# Fitting a nanobody to a SpoVT-AbrB domain protein

An arginine stands out among the largely hydrophobic strand residues of this target site, part of a bacterial SpoVT-AbrB domain-containing protein. Facing it is a 124-residue nanobody with three binding loops, CDR1, CDR2 and CDR3.

Target sequence: MPQMTKGGKYIFGWSKIKKDGKLSLPTMVIKEYKLEKEKYIYIVSGSKQTGGFCVMPESLLSDSKLNSILVRNKCLAERSLKEGELILYKGRMYGWLSLNGTNVNIPQSLMDSLGVNIGDKLLAIRSSNIAFTMGFRGSLIDKANNFTGKIETF

Starting nanobody: QVQLQESGGGLVQAGGSLRLSCTTSGFTFGDYVNSWFRQAPGEEREFVGAILTFSNLTDYADSVKGRFTISRDNAKNTFYLQMNSLKTEDTAVYYCAKDKLRPDPLTDPTPDYWGQGTQVTVSS

Structure prediction before any mutation:
């Protein structure tokens, strides 16, 4: 499991957006965030400028001080929004996505809002004990693209 | 460098309407959260509502839902707060604010850039 620098951000690997809109998460993400039992994840969406999103598993989000996101937004908690549809809450865009095994479904509407396409790679990065990032643009992404070692693609 | 300027404040009768404007300049291209806040005397500044630059997604405080509407005109670098059915408790200094849209839920959501404020007074 590569790290870009000692003491730097932990990188789990790349995930490529497949032609059916599926995104296979790295196996160590699945283990670390206990995603084996999860059918749904919550996201904080980026914009076309950033292209990525942050992921919070329901159980970890619910047990954290960020649970107020679900308490204040029943459409997220009950998933009455369409998958990948976003709401604005306190300056961030939130949504939910389905998780089937290791695969996250990325609806076309979400791909459009992020400015990403089938075949694009997202870098899986540890953000905290309750959240990881699927990054598309930024300095860490640039470093990962120029890394001379191996970063596994899923 | 970056500037935000509110206008449209004043005295209005309860039940009346008022429209605030926030004209901005100096911001780089990108998607922003364009927000209104207010502060009554002796109280903390309170969120009123927000709209994104490149989307019609909006967020409103419960106290103003159904009465206030946020809109924007990107060609004029301006966003608005339409206040209807005003109540005396809406009396406050209203501030516009603007901040880059951020995907990380762990960062402080407080806007970096603020206007100077405009007084809204609702008389009974």

Numbering runs sequentially along each chain rather than following an antibody scheme. Every structure and outcome here is computed, and none has been confirmed by experiment. Each trial mutates the reference, meaning the best design so far.

## CDR3 beside the target's Met93

The binder's Leu101 rests against the target's Met93. Is L101E a downgrade? Yes, a predicted downgrade, so leucine stays. The glutamate keeps that contact and hydrogen-bonds to the target's Ser47, but this may not repay the cost of partly burying a charge.

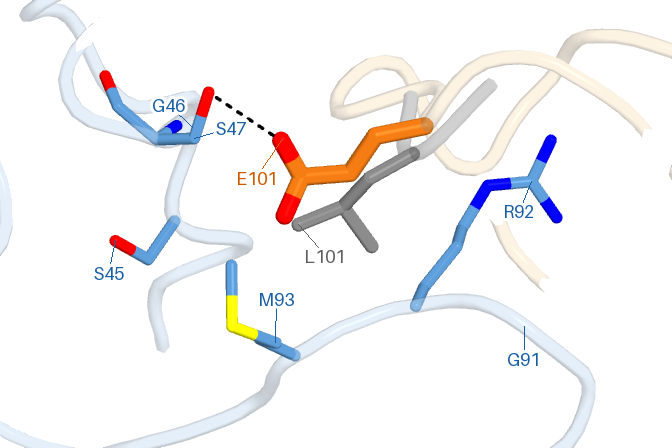
L101E near Ser47 and Met93, with the old side chain gray, the new one orange and target residues blue. The close-ups each come from a single predicted structure, whose polar contacts are dashed; only those that persist from model to model count as bonds in the text.

## CDR2 along the target's strands

The binder's Asp59 touches the target's Leu88 and Tyr89 and hydrogen-bonds to the Lys90 backbone. Any binding benefit from D59Y? None: it is a large predicted liability. No reliable pose emerges, perhaps because a bulky ring cannot reproduce aspartate's bond to the backbone.

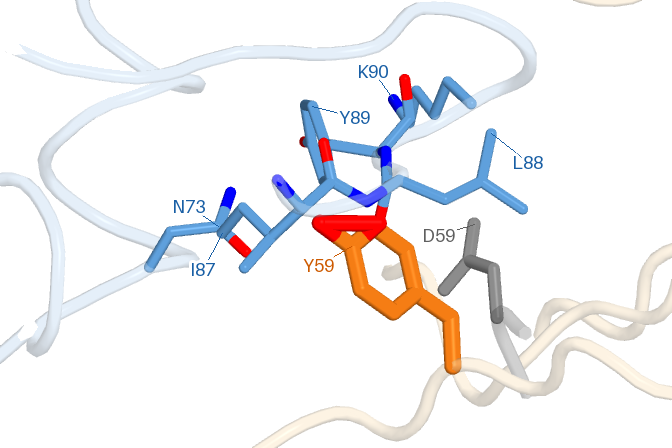
D59Y beside the target's Leu88, Tyr89 and Lys90.

The binder's Leu52 lies against the target's Leu88 and Met93. Does L52P make the association less stable? No, the modelled association becomes more stable, and Pro52 joins the reference. Proline keeps only the Leu88 contact, but the binder's Asp31 gains hydrogen bonds to the target's Ser47 and Gln49, and the binder's Phe54 reaches Ser47. A stiffer loop may position its neighbours better.

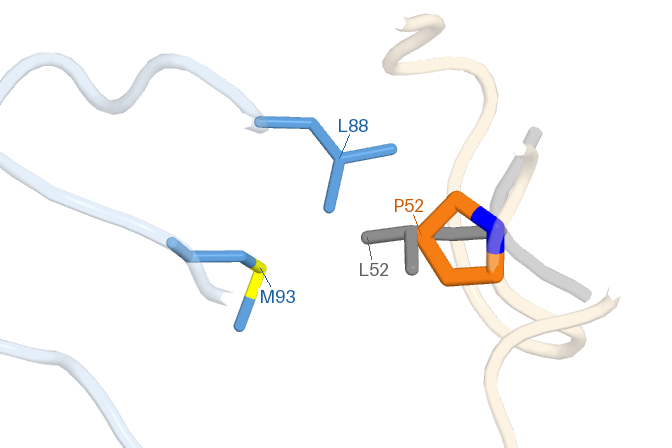
L52P with the target's Leu88 and Met93.

The binder's Phe54 now sits against the target's Ser47 and Met93. Does F54R reduce affinity? Yes, predicted affinity falls sharply. The nanobody cannot be placed with confidence, suggesting that a flexible, charged chain is a poor substitute for this ring.

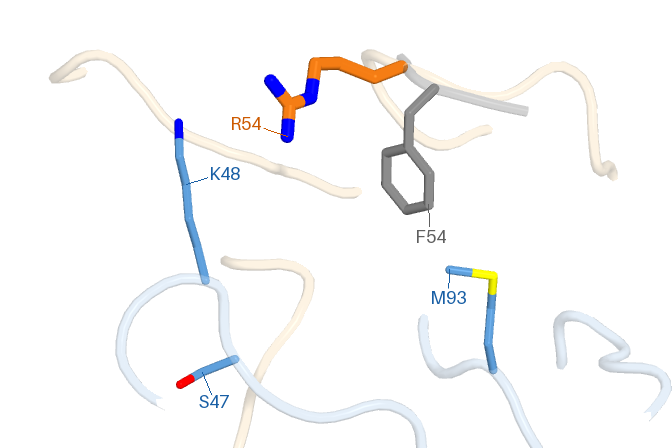
F54R near the target's Ser47, Lys48 and Met93.

D59R reverses the binder's charge beside the target's Leu88, Tyr89 and Lys90. Is that a step down? Yes, a large one in the prediction, leaving the pose uncertain. Arginine's side chain cannot accept a hydrogen bond as aspartate does, and Lys90 may repel it.

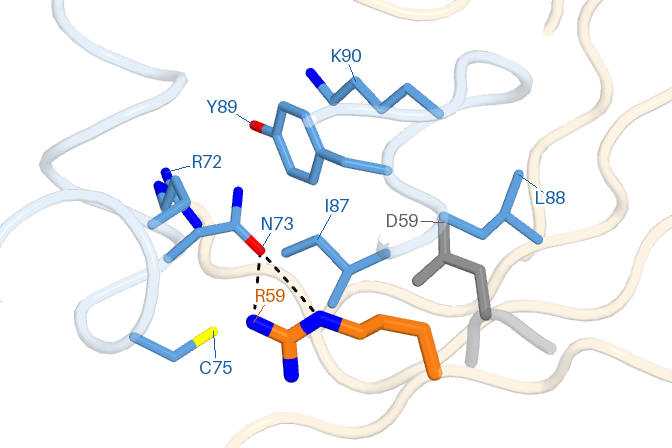
D59R with the target's Arg72, Tyr89 and Lys90.

The binder's Leu57 nestles against the target's Leu86 and Met93. Does binding gain anything from L57Y? No, it is predicted to suffer badly. No dependable pose remains, possibly because this hydrophobic patch cannot accommodate a longer ring with a polar tip.

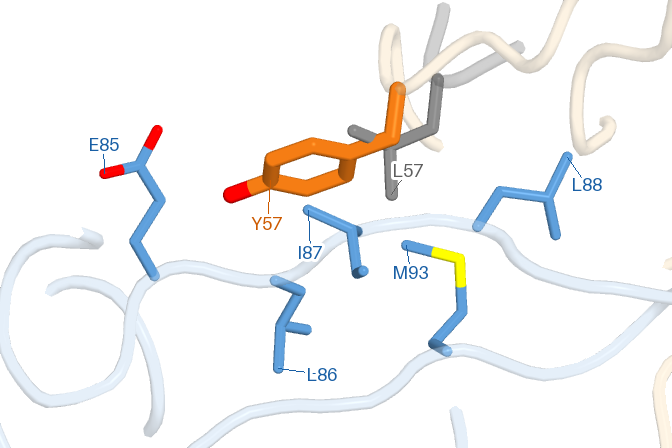
L57Y beside the target's Leu86, Leu88 and Met93.

## The target's Ser47 and Lys90 loops

The binder's Asp31 hydrogen-bonds to the target's Ser47 and Gln49, while its Leu101 leans on the target's Gly46 and Ser47. Do D31N and L101S together destabilize the association? Yes, it is computed to be far less stable, with no convincing pose. Lost charge, lost hydrophobic bulk or both could be responsible.

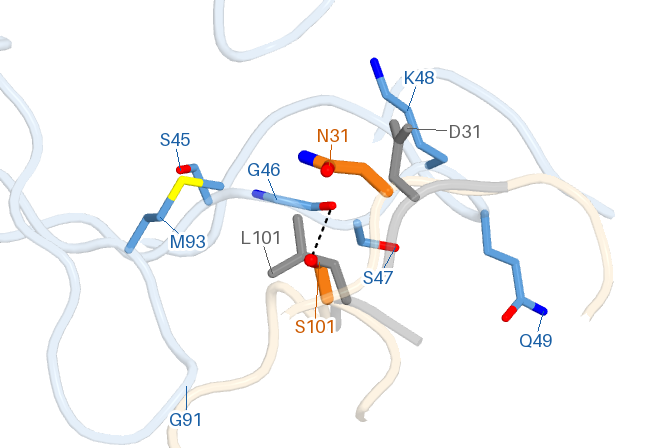
D31N and L101S around the target's Gly46, Ser47 and Gln49.

D59I puts a hydrophobic side chain where the binder's aspartate meets the target's Leu88, Tyr89 and Lys90 backbone. Does it lower affinity? Yes, expected affinity drops steeply, and the binding mode is unresolved. Hydrophobic contact alone apparently cannot replace the hydrogen bond.

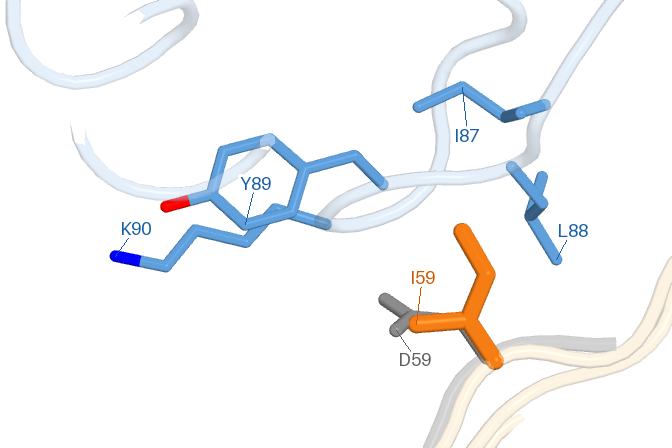
D59I laid onto the earlier design's pose, near the target's Leu88, Tyr89 and Lys90.

D31E lengthens the binder's acidic side chain that bonds to the target's Ser47 and Gln49. Should it count as a downgrade? Yes, the prediction is worse, so Asp31 stays. Glutamate retains the hydrogen bonds but no longer nestles against Serine 47's position in the loop, so the shorter acid probably fits more snugly.

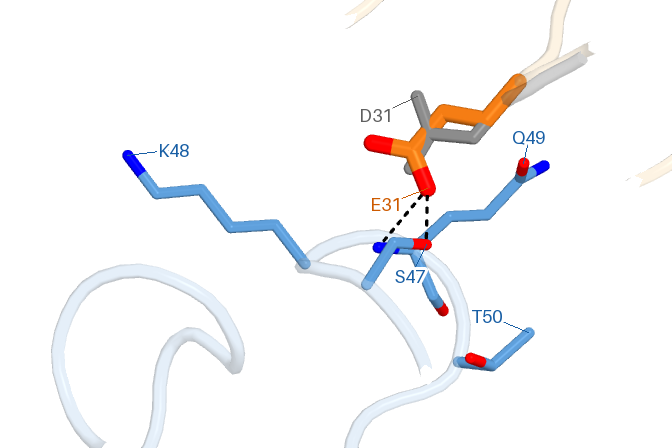
D31E beside the target's Ser47 and Gln49.

Any benefit from D59K, which replaces the binder's aspartate against the target's Leu88, Tyr89 and Lys90? None, and the predicted penalty is severe. Like tyrosine, arginine and isoleucine, lysine yields no trustworthy pose, pointing to a need for a small, negatively charged hydrogen-bond acceptor.

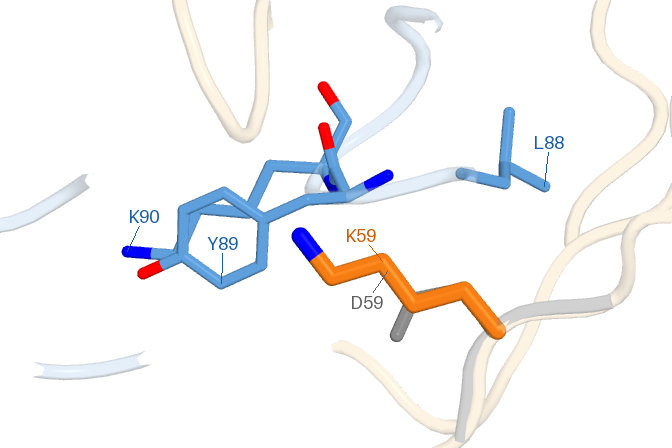
D59K laid onto the earlier design's pose, beside the target's Leu88, Tyr89 and Lys90.

## The middle of CDR3 and the CDR2 loop

The binder's Pro103 only grazes the target's Val44, Ser45, Gly46, Gly52 and Cys54. Does P103L loosen the association? No, it is predicted to tighten, and Leu103 enters the reference. Leucine settles against the target's Ser45, and the binder's Pro105 reaches the target's Leu66. Greater reach or a freer backbone could explain the gain.

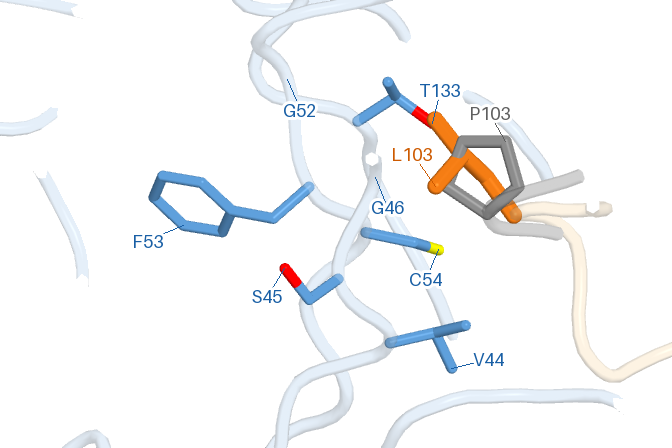
P103L among the target's Val44, Ser45, Phe53 and Cys54.

The binder's Ile51 just brushes the target's Leu88. Does I51V reduce affinity? No, predicted affinity is about the same, and the reference keeps isoleucine. Valine makes equally marginal contact, which is probably why the trim matters little.

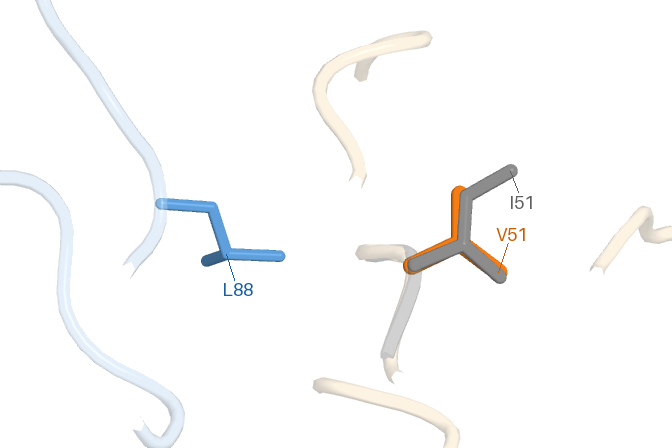
I51V near the target's Leu88.

The binder's Leu106 contacts the target's Leu66 and Ile130. Is L106F a downgrade? No, it is essentially a lateral move in the prediction and is not adopted. The ring also reaches the target's Ser128 and Ala131. However, the binder's Asp59 loses the target's Tyr89, and its Asp62 loses a salt bridge to the target's Arg72, so gains and losses may cancel.

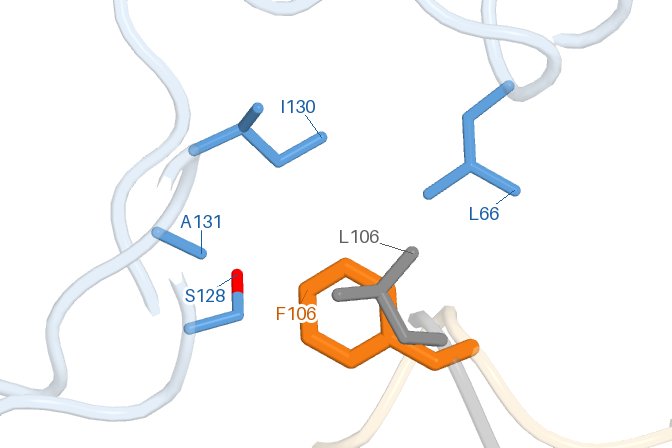
L106F with the target's Leu66, Ser128, Ile130 and Ala131.

Any binding benefit from F54H, which changes the binder's ring on the target's Serine and methionine pair, Ser47 and Met93? Neither benefit nor harm is predicted, and Phe54 stays. Histidine instead hydrogen-bonds to the target's Gln49, while other contacts come and go. A compact ring seems able to serve here in more than one way.

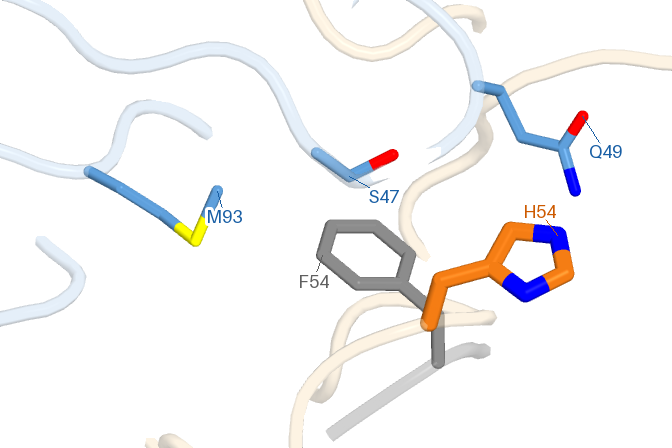
F54H near the target's Ser47, Gln49 and Met93.

I51D and F54S replace the binder's isoleucine skimming the target's Leu88 and its ring on the target's Ser47 and Met93. Is the association less stable? Yes, far less, by prediction. Both new residues make only glancing contact, and the binder's Leu106 leaves the target's Ile130. Removing the ring or charging a hydrophobic position could each be costly, and this trial cannot separate them.

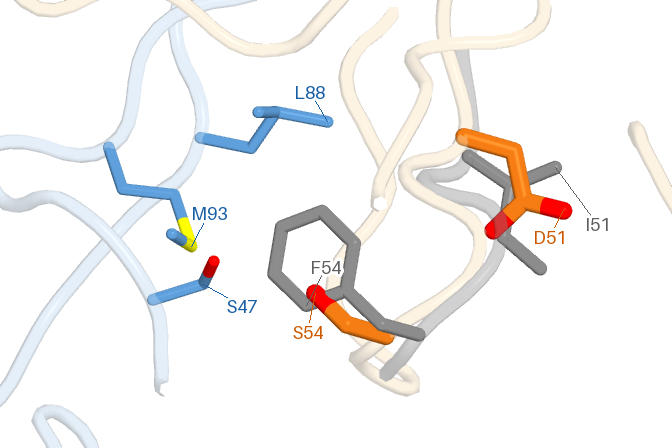
I51D and F54S with the target's Ser47, Leu88 and Met93.

The binder's Leu103 touches the target's Ser45, and its Pro105 fits against the target's Val44, Cys54, Met56 and Leu66. Do L103P and P105G reduce affinity? Yes, modelled affinity falls a long way. Pro103 meets the target's Gly46, Gly52 and Phe53, but Gly105 scarcely reaches its patch, and CDR3 loses contacts with the target's Met93, Arg92 and Leu66. Undoing P103L and emptying a hydrophobic patch may both contribute.

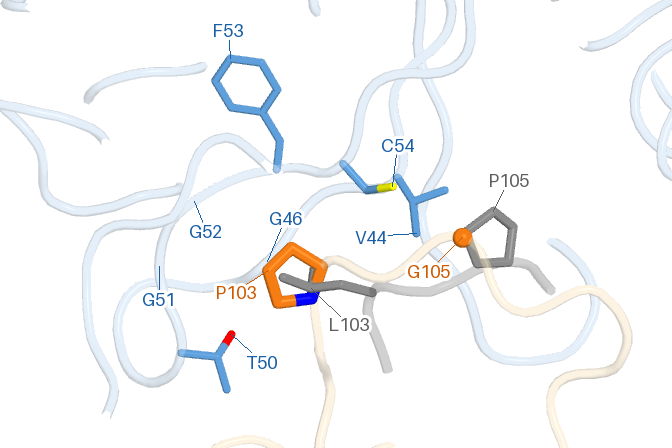
L103P and P105G near the target's Val44, Gly46, Phe53 and Cys54.

The binder's Leu106 lies on the target's Leu66 and Ile130, while its Asp108 hardly reaches the target's Arg92. Are L106H and D108E together a downgrade? No, they are a predicted upgrade, and both are kept. His106 hydrogen-bonds to the target's Lys90 backbone, rests on Arg92 and bonds through its own backbone to Tyr94. Glu108 makes no lasting contact.

The binder's Phe47, Arg102 and Leu103 also gain contacts with the target's Lys90, Arg92 and Phe53, respectively, while its Thr107 loses a backbone bond to Arg92. The loop appears to reseat itself, though neither mutation can be credited alone.

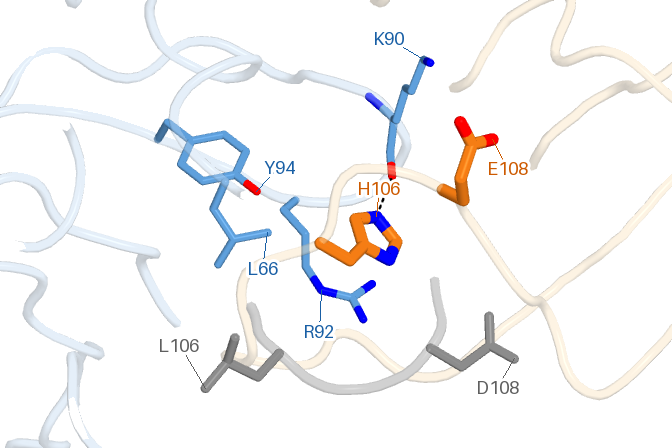
L106H and D108E, with the old binder laid onto the new pose, near the target's Leu66, Lys90, Arg92 and Tyr94.

## The interface as a whole

The best design carries L52P, P103L, L106H and D108E. It has a confidently modelled interface and is predicted to bind far better than the starting nanobody.

Final sequence: QVQLQESGGGLVQAGGSLRLSCTTSGFTFGDYVNSWFRQAPGEEREFVGAIPTFSNLTDYADSVKGRFTISRDNAKNTFYLQMNSLKTEDTAVYYCAKDKLRLDPHTEPTPDYWGQGTQVTVSS

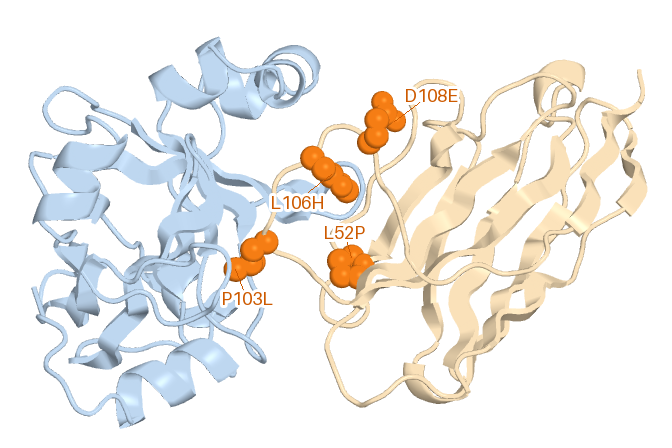
The final complex, with the target pale blue, the binder pale orange and side chains that differ from the start as orange spheres.

The predictions favor short acidic side chains facing the target's loops: Asp31 against Ser47 and Gln49, and above all Asp59 against the Lys90 backbone. Around the target's Leu86, Leu88 and Met93, they favor a binder with Pro52, leucines at 57 and 101, and a ring at 54, either phenylalanine or histidine.

In CDR3, the favored arrangement has Leu103 on the target's Ser45 and Phe53, and Pro105 on its Val44, Met56 and Leu66. The binder's Asp104, never mutated here, forms a salt bridge with the target's Arg92, and His106, introduced together with Glu108, adds hydrogen bonds on either side of that arginine.

The predictions argue against replacing the binder's Asp59, lengthening Asp31, putting tyrosine at 57 or introducing charge at 54 or 101. Paired mutations that strip bulk from 54, 101 or 105 also fare poorly. Extra contacts alone do not guarantee a gain, so each mutation is best judged by what happens across the whole interface.